Student: What is the target, and where does the binder sit?

Tutor: It is a gammaproteobacterial two-domain glycosyltransferase, possibly just one domain of it. The site spans two helical stretches, the loops after them and neighbouring strand residues. The binder is a nanobody. Structures and changes in binding all come from computational modelling, and none is measured.

Student: Here are the sequences, numbered sequentially rather than by an antibody scheme.

Target: MSNRLSVVMIAKNAADLLPDCLGSVSWADEIIVLDSGSTDNTVELARGLGAQVYTHTDWRGYGIQRQRAQDYATGDWVFDDRYR

Starting binder: QVQLQESGGGLVQPGGSLRLSCAASGSISSDNTMGWYRQTPGNQRELVATIFTGGYIVYADSLKGRFTISRENAENTVYLQMNSLKPEDTAIYYCKYIEIGYDGPNKFYWGQGTQVTVSS

This is the structural model for those sequences.
């Protein structure tokens, strides 16, 4: 029985917030960050803190962006972190 | 594959200092981070600090000022200097190595942890 946990979150220009946010989910088997078009260090920082980063800039609302992030998850359980 | 060897933990009085080290060996990538996380009983691991191969440093905002991370790339070793230690710094400190994957998932490795106890 495999119980891999994925944490997913959406982010834009969140470089100041990511160290604490991603540090608190470092226990997850997989971390997915969906970047909504950051212009600061968000993408590079998220990768260095263990996240796979995907970028979708065609904003259609929070629900769609969260679904996009969840669609990248490969774990048996998915936790949607509503941090940005 | 990467192996991590941690050292430097122990028992220290409040106000004291400790220096943790973590040496990585094996298939070391050119683009990685090495860092320290800590865990108290009943809580999740939290970031303390991490450092990129290029020297960029990240600290958890709550821990800035007392802890300093540094790195020796030639020996793939990361250090955490912990000054002015308080009882609330008591935790298991884990080294984490993250190999950054640009076209695939990141790979990461945890050390076994080293206990730091701050007590009179």
């Amino acid at each position: 029985m495999s119980n891999r946990l994925s944490v997913v979150m959406i982010a834009k220009n969140a470089a100041d917030l990511l160290p604490d946010c991603l540090g608190s989910v470092s226990w997850a088997d997989e971390i997915i960050v969906l970047d909504s078009g950051s212009t600061d260090n968000t993408v590079e920082l998220a990768r260095g803190l263990g996240a796979q980063v995907y970028t979708h800039t065609d904003w259609r609302g929070y629900g769609i962006q969260r679904q996009r992030a969840q669609d990248y998850a490969t774990g048996d359980w998915v936790f949607d972190d509503r941090y940005r | 594959q990467v192996q991590l060897q941690e050292s430097g933990g122990g028992l220290v009085q409040p106000g004291g200092s400790l220096r943790l080290s973590c040496a990585a060996s094996g298939s070391i990538s050119s683009d990685n981070t090495m860092g320290w996380y800590r865990q108290t009983p009943g809580n999740q691991r939290e970031l303390v600090a991490t450092i990129f191969t290029g020297g960029y440093i990240v600290y958890a905002d709550s821990l800035k000022g007392r802890f300093t991370i540094s790195r020796e790339n030639a020996e793939n070793t990361v250090y955490l200097q912990m000054n002015s230690l308080k009882p609330e710094d008591t935790a298991i400190y884990y080294c984490k190595y993250i190999e950054i994957g640009y076209d695939g998932p990141n790979k990461f490795y945890w050390g076994q942890g080293t206990q730091v106890t701050v007590s009179s």

How do they meet?

Tutor: The binder's framework, with V58 of CDR2, covers target P19, D20, S26 and W27. Binder T33 in CDR1 and F52 in CDR2 rest against target G48, while CDR3 runs along target R47 to Q52. Each variant mutates the binder and is compared with the template, the best design so far.

Student: Is I100L/G104A/N106D predicted to strengthen or weaken binding?

Tutor: To weaken it greatly. In the template, I100 lies against target R47 and G48, G104 grazes Q52, and N106 hydrogen-bonds to the backbone of R47 and A51. Aspartate lacks asparagine's hydrogen-bond donor, which may matter, but the variant has no reliable placement to confirm that.

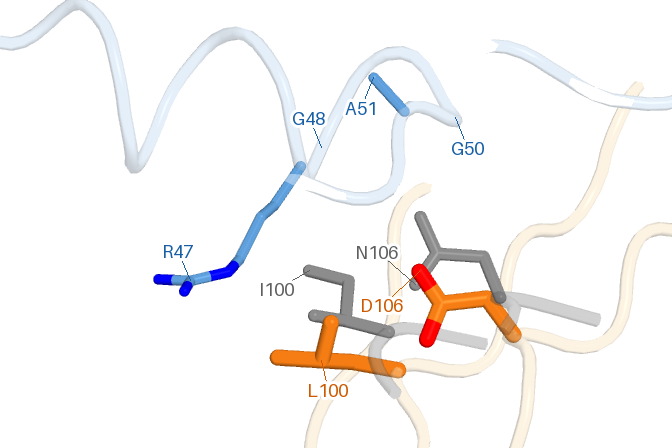
N106D and I100L overlaid on the template's pose near target R47, G48, G50 and A51, with old side chains gray, new ones orange and target residues blue. Only one of the repeated predictions is pictured each time, with dashes for its possible hydrogen bonds; the description keeps to bonds found in a majority of the models.

Student: True or false: with F52Y/Y102A, predicted binding falls below the template's.

Tutor: True, far below. F52 covers target G48 and Y102 leans on R47. The mutations add a hydroxyl to one ring and remove the other ring, and the model cannot settle on a complex. Either could be responsible.

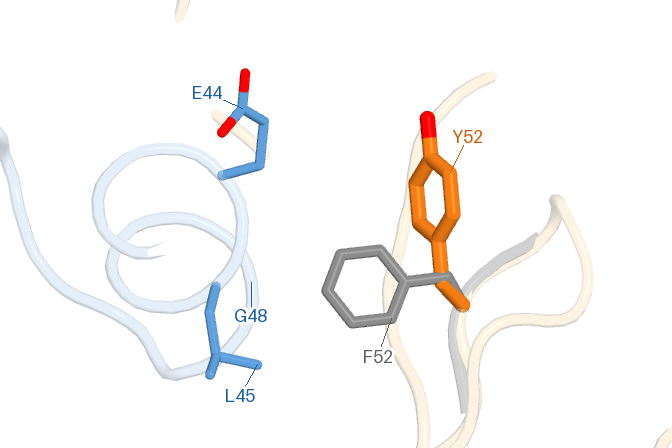
F52Y overlaid on the template's pose near target E44, L45 and G48.

Student: Does T33Q/N106R make a better or a worse binder?

Tutor: A much worse one, by prediction, with an uncertain pose. T33 hydrogen-bonds to the backbone of target G48, and N106 to that of R47 and A51. Longer side chains plausibly overshoot such close partners.

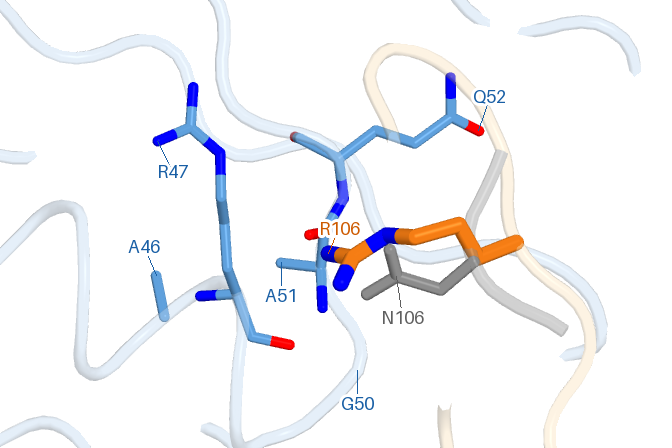
N106R overlaid on the template's pose near target R47, G50, A51 and Q52.

Student: Does Y102N/N106H hold the target more firmly?

Tutor: No, less firmly in the model. N102 loses tyrosine's contact with target R47, and H106 only brushes Q52 where asparagine makes backbone hydrogen bonds. Binder I100 also slips off R47, so a loosened grip there is a likely cause.

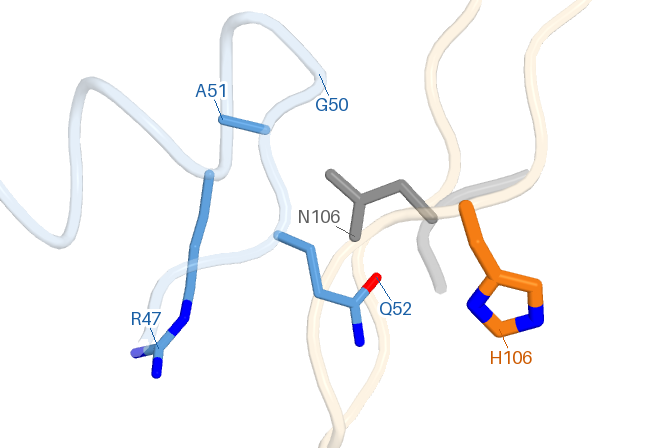
N106H beside target R47, G50, A51 and Q52.

Student: Should F52H/K96R/G104I strengthen or weaken binding?

Tutor: It is predicted to weaken it sharply, leaving no trustworthy pose. Binder K96 and G104 only skim target S26 and Q52, whereas F52 sits against G48. A more polar ring may suit that spot poorly, though added bulk at the other two could also hurt.

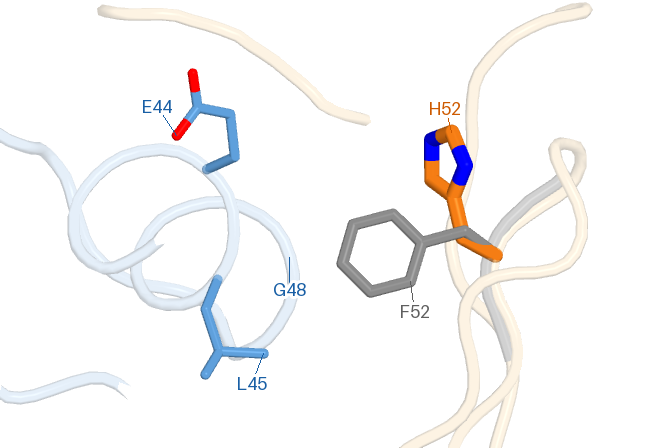
F52H overlaid on the template's pose near target E44, L45 and G48.

Student: True or false: T33L/P105T is expected to bind less well.

Tutor: True, much less well. Leucine cannot make threonine's side-chain hydrogen bond to target G48, and the proline resting on Q52 gives way to a more flexible residue. The new contacts are too uncertain to read.

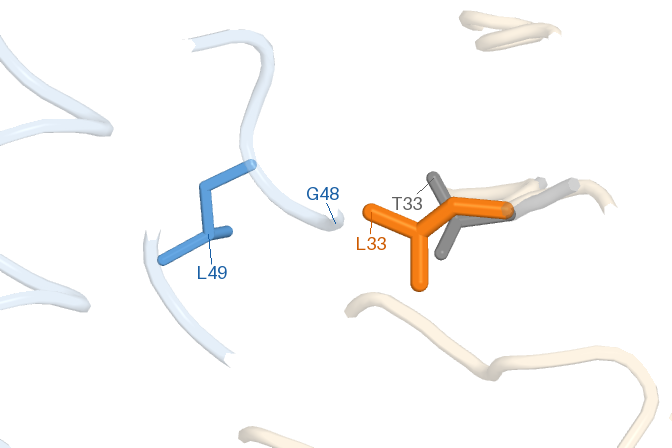
T33L overlaid on the template's pose near target G48 and L49.

Student: Is T50I/Y102E/P105E a better or a worse binder?

Tutor: Far worse, the model predicts. Binder T50 hardly reaches target L49, while Y102 and P105 lie against R47 and Q52. Glutamate might pair with arginine in principle, but here two packing residues are lost and no dependable complex emerges.

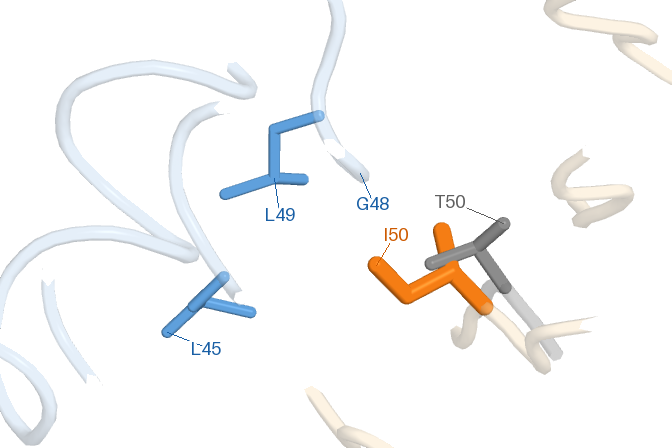
T50I beside target L45, G48 and L49.

Student: Does F52L/I98L bind more firmly?

Tutor: No, predicted binding is far weaker, and the placement is unresolved. F52 meets target G48, and I98 meets L49 and G50. Both replacements remain hydrophobic, which suggests that shape matters at one or both positions.

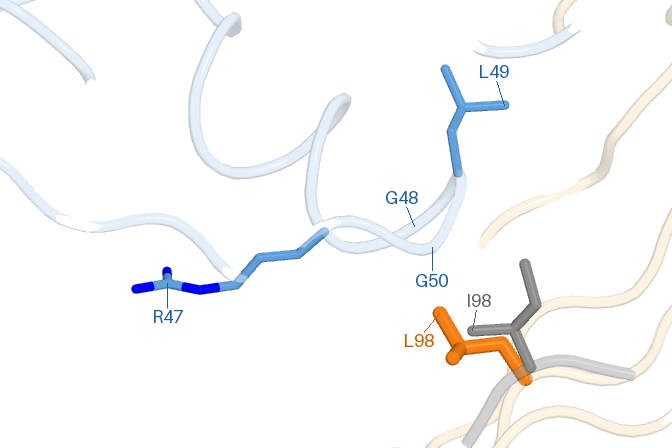
I98L overlaid on the template's pose near target R47, G48, L49 and G50.

Student: Is G104R/N106P predicted to strengthen or weaken binding?

Tutor: To strengthen it, so this becomes the template. R104 grazes target Q52 just as glycine does. P106 gives up the hydrogen bonds to R47 and A51 and nestles against Q52. Binder L47 gains contact with target G23 and F108 with G50, although Q44 loses its hydrogen bond to W27. Proline may stiffen CDR3 in a useful shape, but the two mutations share the credit.

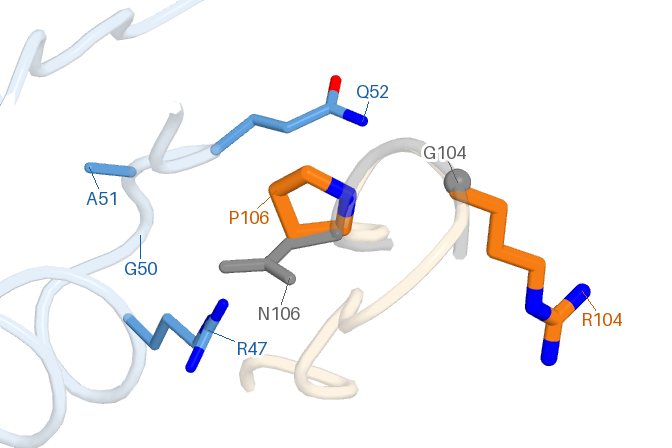
N106P and G104R beside target R47, G50, A51 and Q52.

Student: True or false: Y59L/R104K lowers predicted binding.

Tutor: False; it stays about level, and the template stands. L59 loses a faint contact with target P19, and K104 skims Q52 as arginine does. Binder L47 leaves target G23, while D61 moves away from the like-charged D20. Those shifts may offset each other.

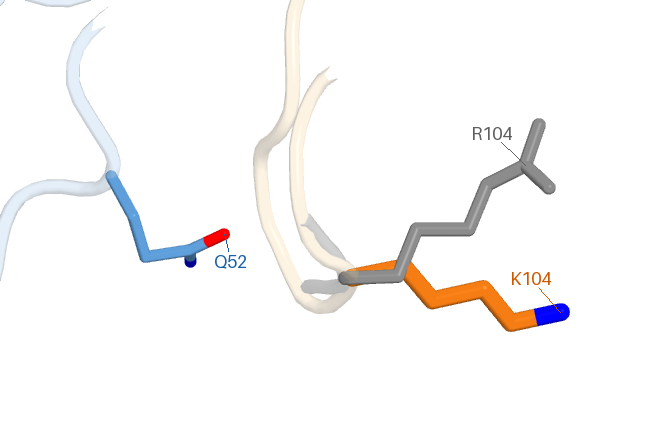
R104K beside target Q52.

Student: Does Y56L/I57P/F108K make a better or a worse binder?

Tutor: A better one, by prediction, and it is the new template. L56 loses tyrosine's contact with target L45, and position 57 has no lasting contact before or after. K108 keeps the packing against target G50 and adds a hydrogen bond to its backbone, which phenylalanine's ring cannot offer. Binder Y37 also gains target G23, P106 gains G50, and D61's backbone bonds to D20. Lysine is an appealing explanation, though it is not tested alone.

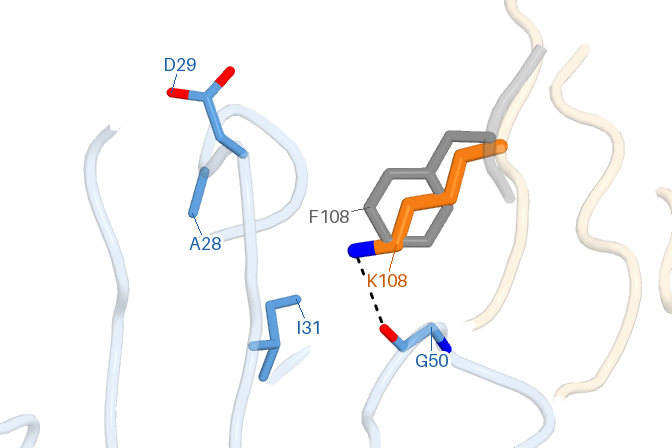
F108K beside target A28, D29, I31 and G50.

Student: Does T50L/P106F/K108H hold the target more firmly?

Tutor: No, far less firmly in the model, with no credible pose. Binder T50 is marginal to target L49, but P106 fits against G50 and A51, and K108 bonds to G50. Aromatic rings may crowd that loop or miss its backbone.

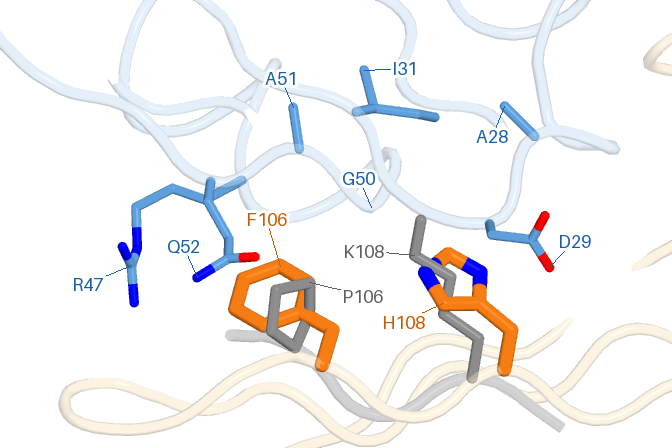
P106F and K108H beside target D29, R47, G50, A51 and Q52.

Student: Should G101D/R104Y strengthen or weaken binding?

Tutor: The prediction is weaker binding. D101 loses glycine's light touch on target Q52, and Y104 keeps arginine's. Such small contact changes explain little; lost flexibility or a more negative CDR3 might contribute.

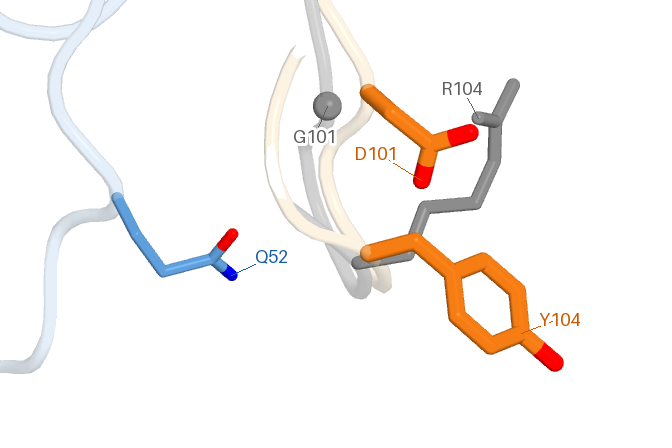
R104Y and G101D beside target Q52.

Student: True or false: K96H/P105T is expected to bind less well.

Tutor: True, by a wide margin. H96 loses a slight contact with target S26, while T105 gains a hydrogen bond to Q52 through its own backbone, where proline only brushes it. The contacts don't account for the drop. Proline may be holding CDR3 in shape.

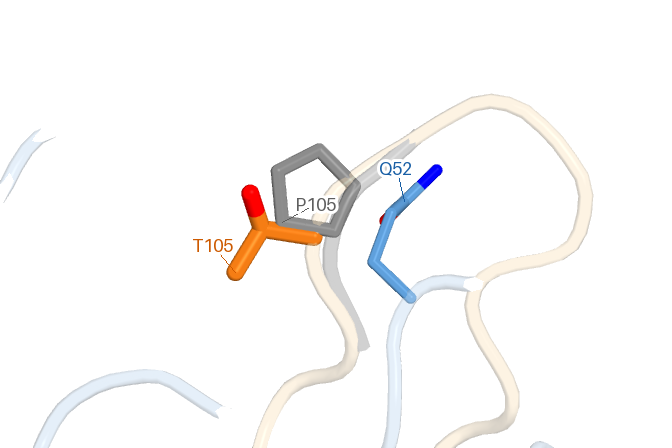
P105T beside target Q52.

Student: Is I98M/Y102H/P106F a better or a worse binder?

Tutor: Much worse, as modelled. In the template, I98 covers target L49 and G50, Y102 leans on R47 and bonds through its backbone to Q52, and P106 meets G50 and A51. With all three reshaped the pose is uncertain, and blame cannot be divided.

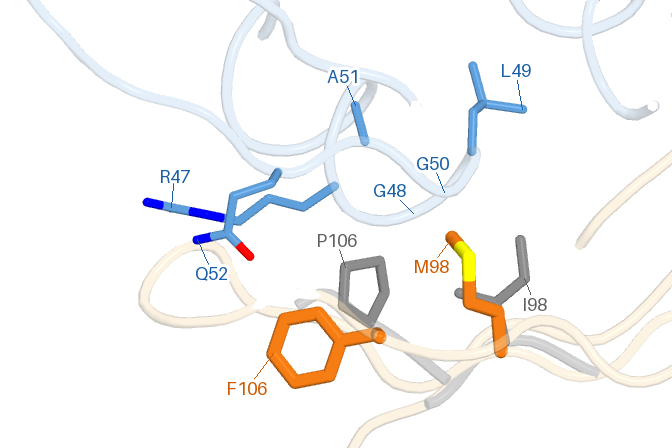
I98M and P106F overlaid on the template's pose near target R47 to Q52.

Student: Does Y59W/I98L/R104H bind more firmly?

Tutor: No, it is predicted to bind far less firmly and finds no convincing position. Y59 and R104 only graze target P19 and Q52, while I98 sits against L49 and G50. Both variants carrying I98L fare badly, hinting that isoleucine's branching matters, though neither isolates it.

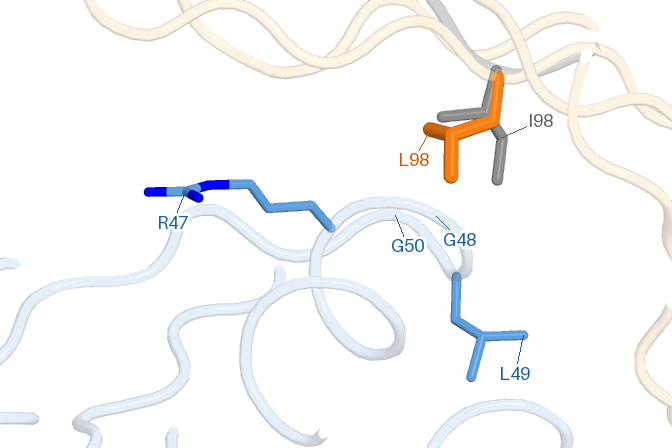
I98L overlaid on the template's pose near target R47, G48, L49 and G50.

Student: Is T50A/K108P predicted to strengthen or weaken binding?

Tutor: To weaken it greatly. A50 skims target L49 much as threonine does, but P108 loses both the packing and the hydrogen bond at G50. Proline has neither lysine's reach nor a donor, making it the likelier cause.

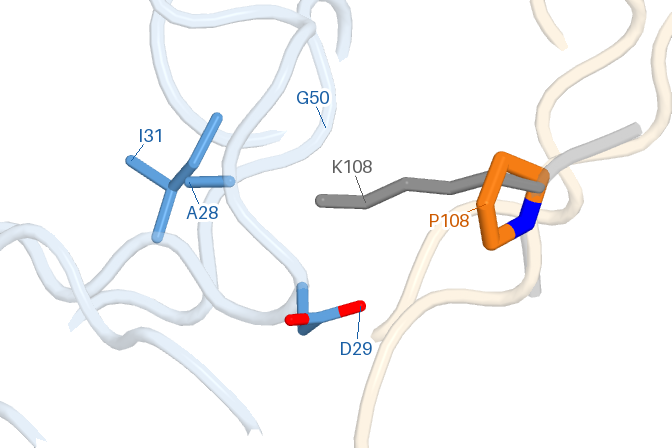
K108P beside target A28, D29, I31 and G50.

Student: True or false: F52I/I98T/G101R lowers predicted binding.

Tutor: True, steeply, and the complex is poorly defined. In this template F52 spans target L45 and G48, I98 covers L49 and G50, and G101 brushes Q52. Smaller side chains at 52 and 98 plausibly leave the helix end less well covered, and arginine adds bulk to CDR3.

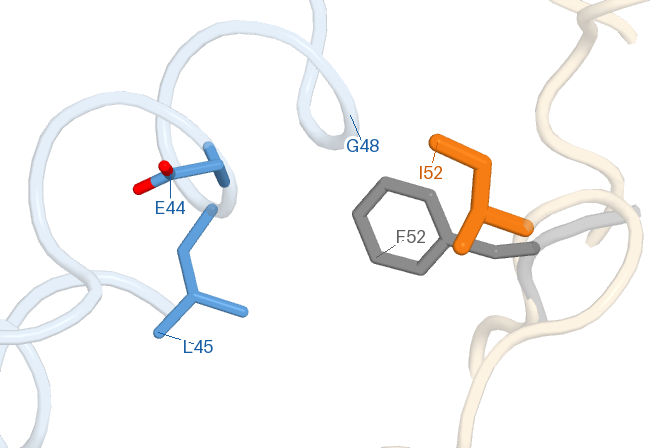
F52I overlaid on the template's pose near target E44, L45 and G48.

Student: Does T50F/I100D/G101E make a better or a worse binder?

Tutor: A far worse one, by prediction. F50 now presses against target G48 and L49, where threonine scarcely reaches L49. D100 keeps contact with R47 and forms a salt bridge to it, but loses isoleucine's contact with G48. E101 drifts from target Q52, while P105 settles against it. The new contacts may not repay the cost of putting charge where a hydrophobic residue fits, though any of the three could contribute.

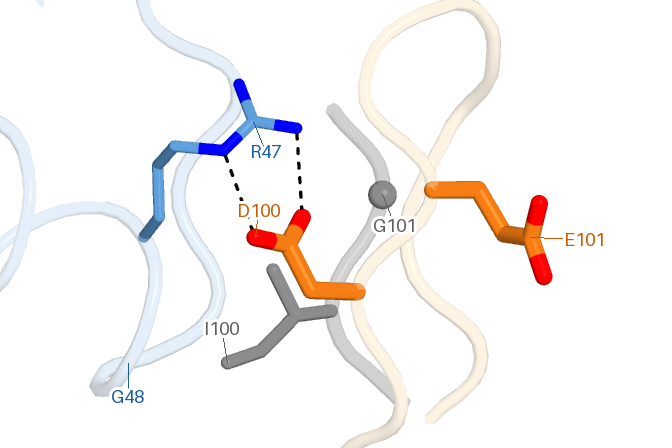
I100D and G101E beside target R47 and G48.

Student: Which design is best overall?

Tutor: The one carrying Y56L/I57P/G104R/N106P/F108K. It is predicted to bind far better than the start, with a confidently modelled interface.

Its sequence: QVQLQESGGGLVQPGGSLRLSCAASGSISSDNTMGWYRQTPGNQRELVATIFTGGLPVYADSLKGRFTISRENAENTVYLQMNSLKPEDTAIYYCKYIEIGYDRPPKKYWGQGTQVTVSS

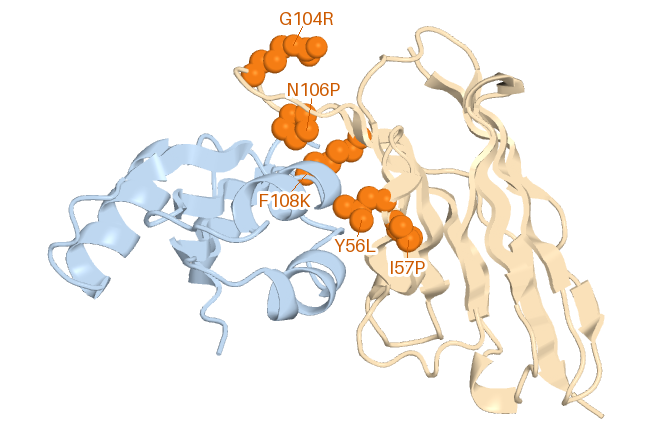
The final complex, with the target pale blue, the binder pale orange and side chains that differ from the start as orange spheres.

Student: What does this target want from a binder?

Tutor: The predictions favor close cover of the helix end and loop from target L45 to Q52. On the binder, that means a small hydrogen-bonding T33, aromatic F52 and Y102, and branched hydrophobic I98 and I100. They also favor prolines at 105 and 106, and a long donor such as K108 reaching the backbone of target G50. Position 104 appears to accept arginine or lysine.

Binder Y37, Q44, L47, V58, D61 and W110 hold the other patch, from target P19 to W27, but are never mutated, so their preferences are unknown.

The predictions argue against reshaping the core packing residues, putting aromatic rings at 106, or adding acidic residues to CDR3, even for a salt bridge. Since every variant combines mutations, these preferences for single positions remain inferences.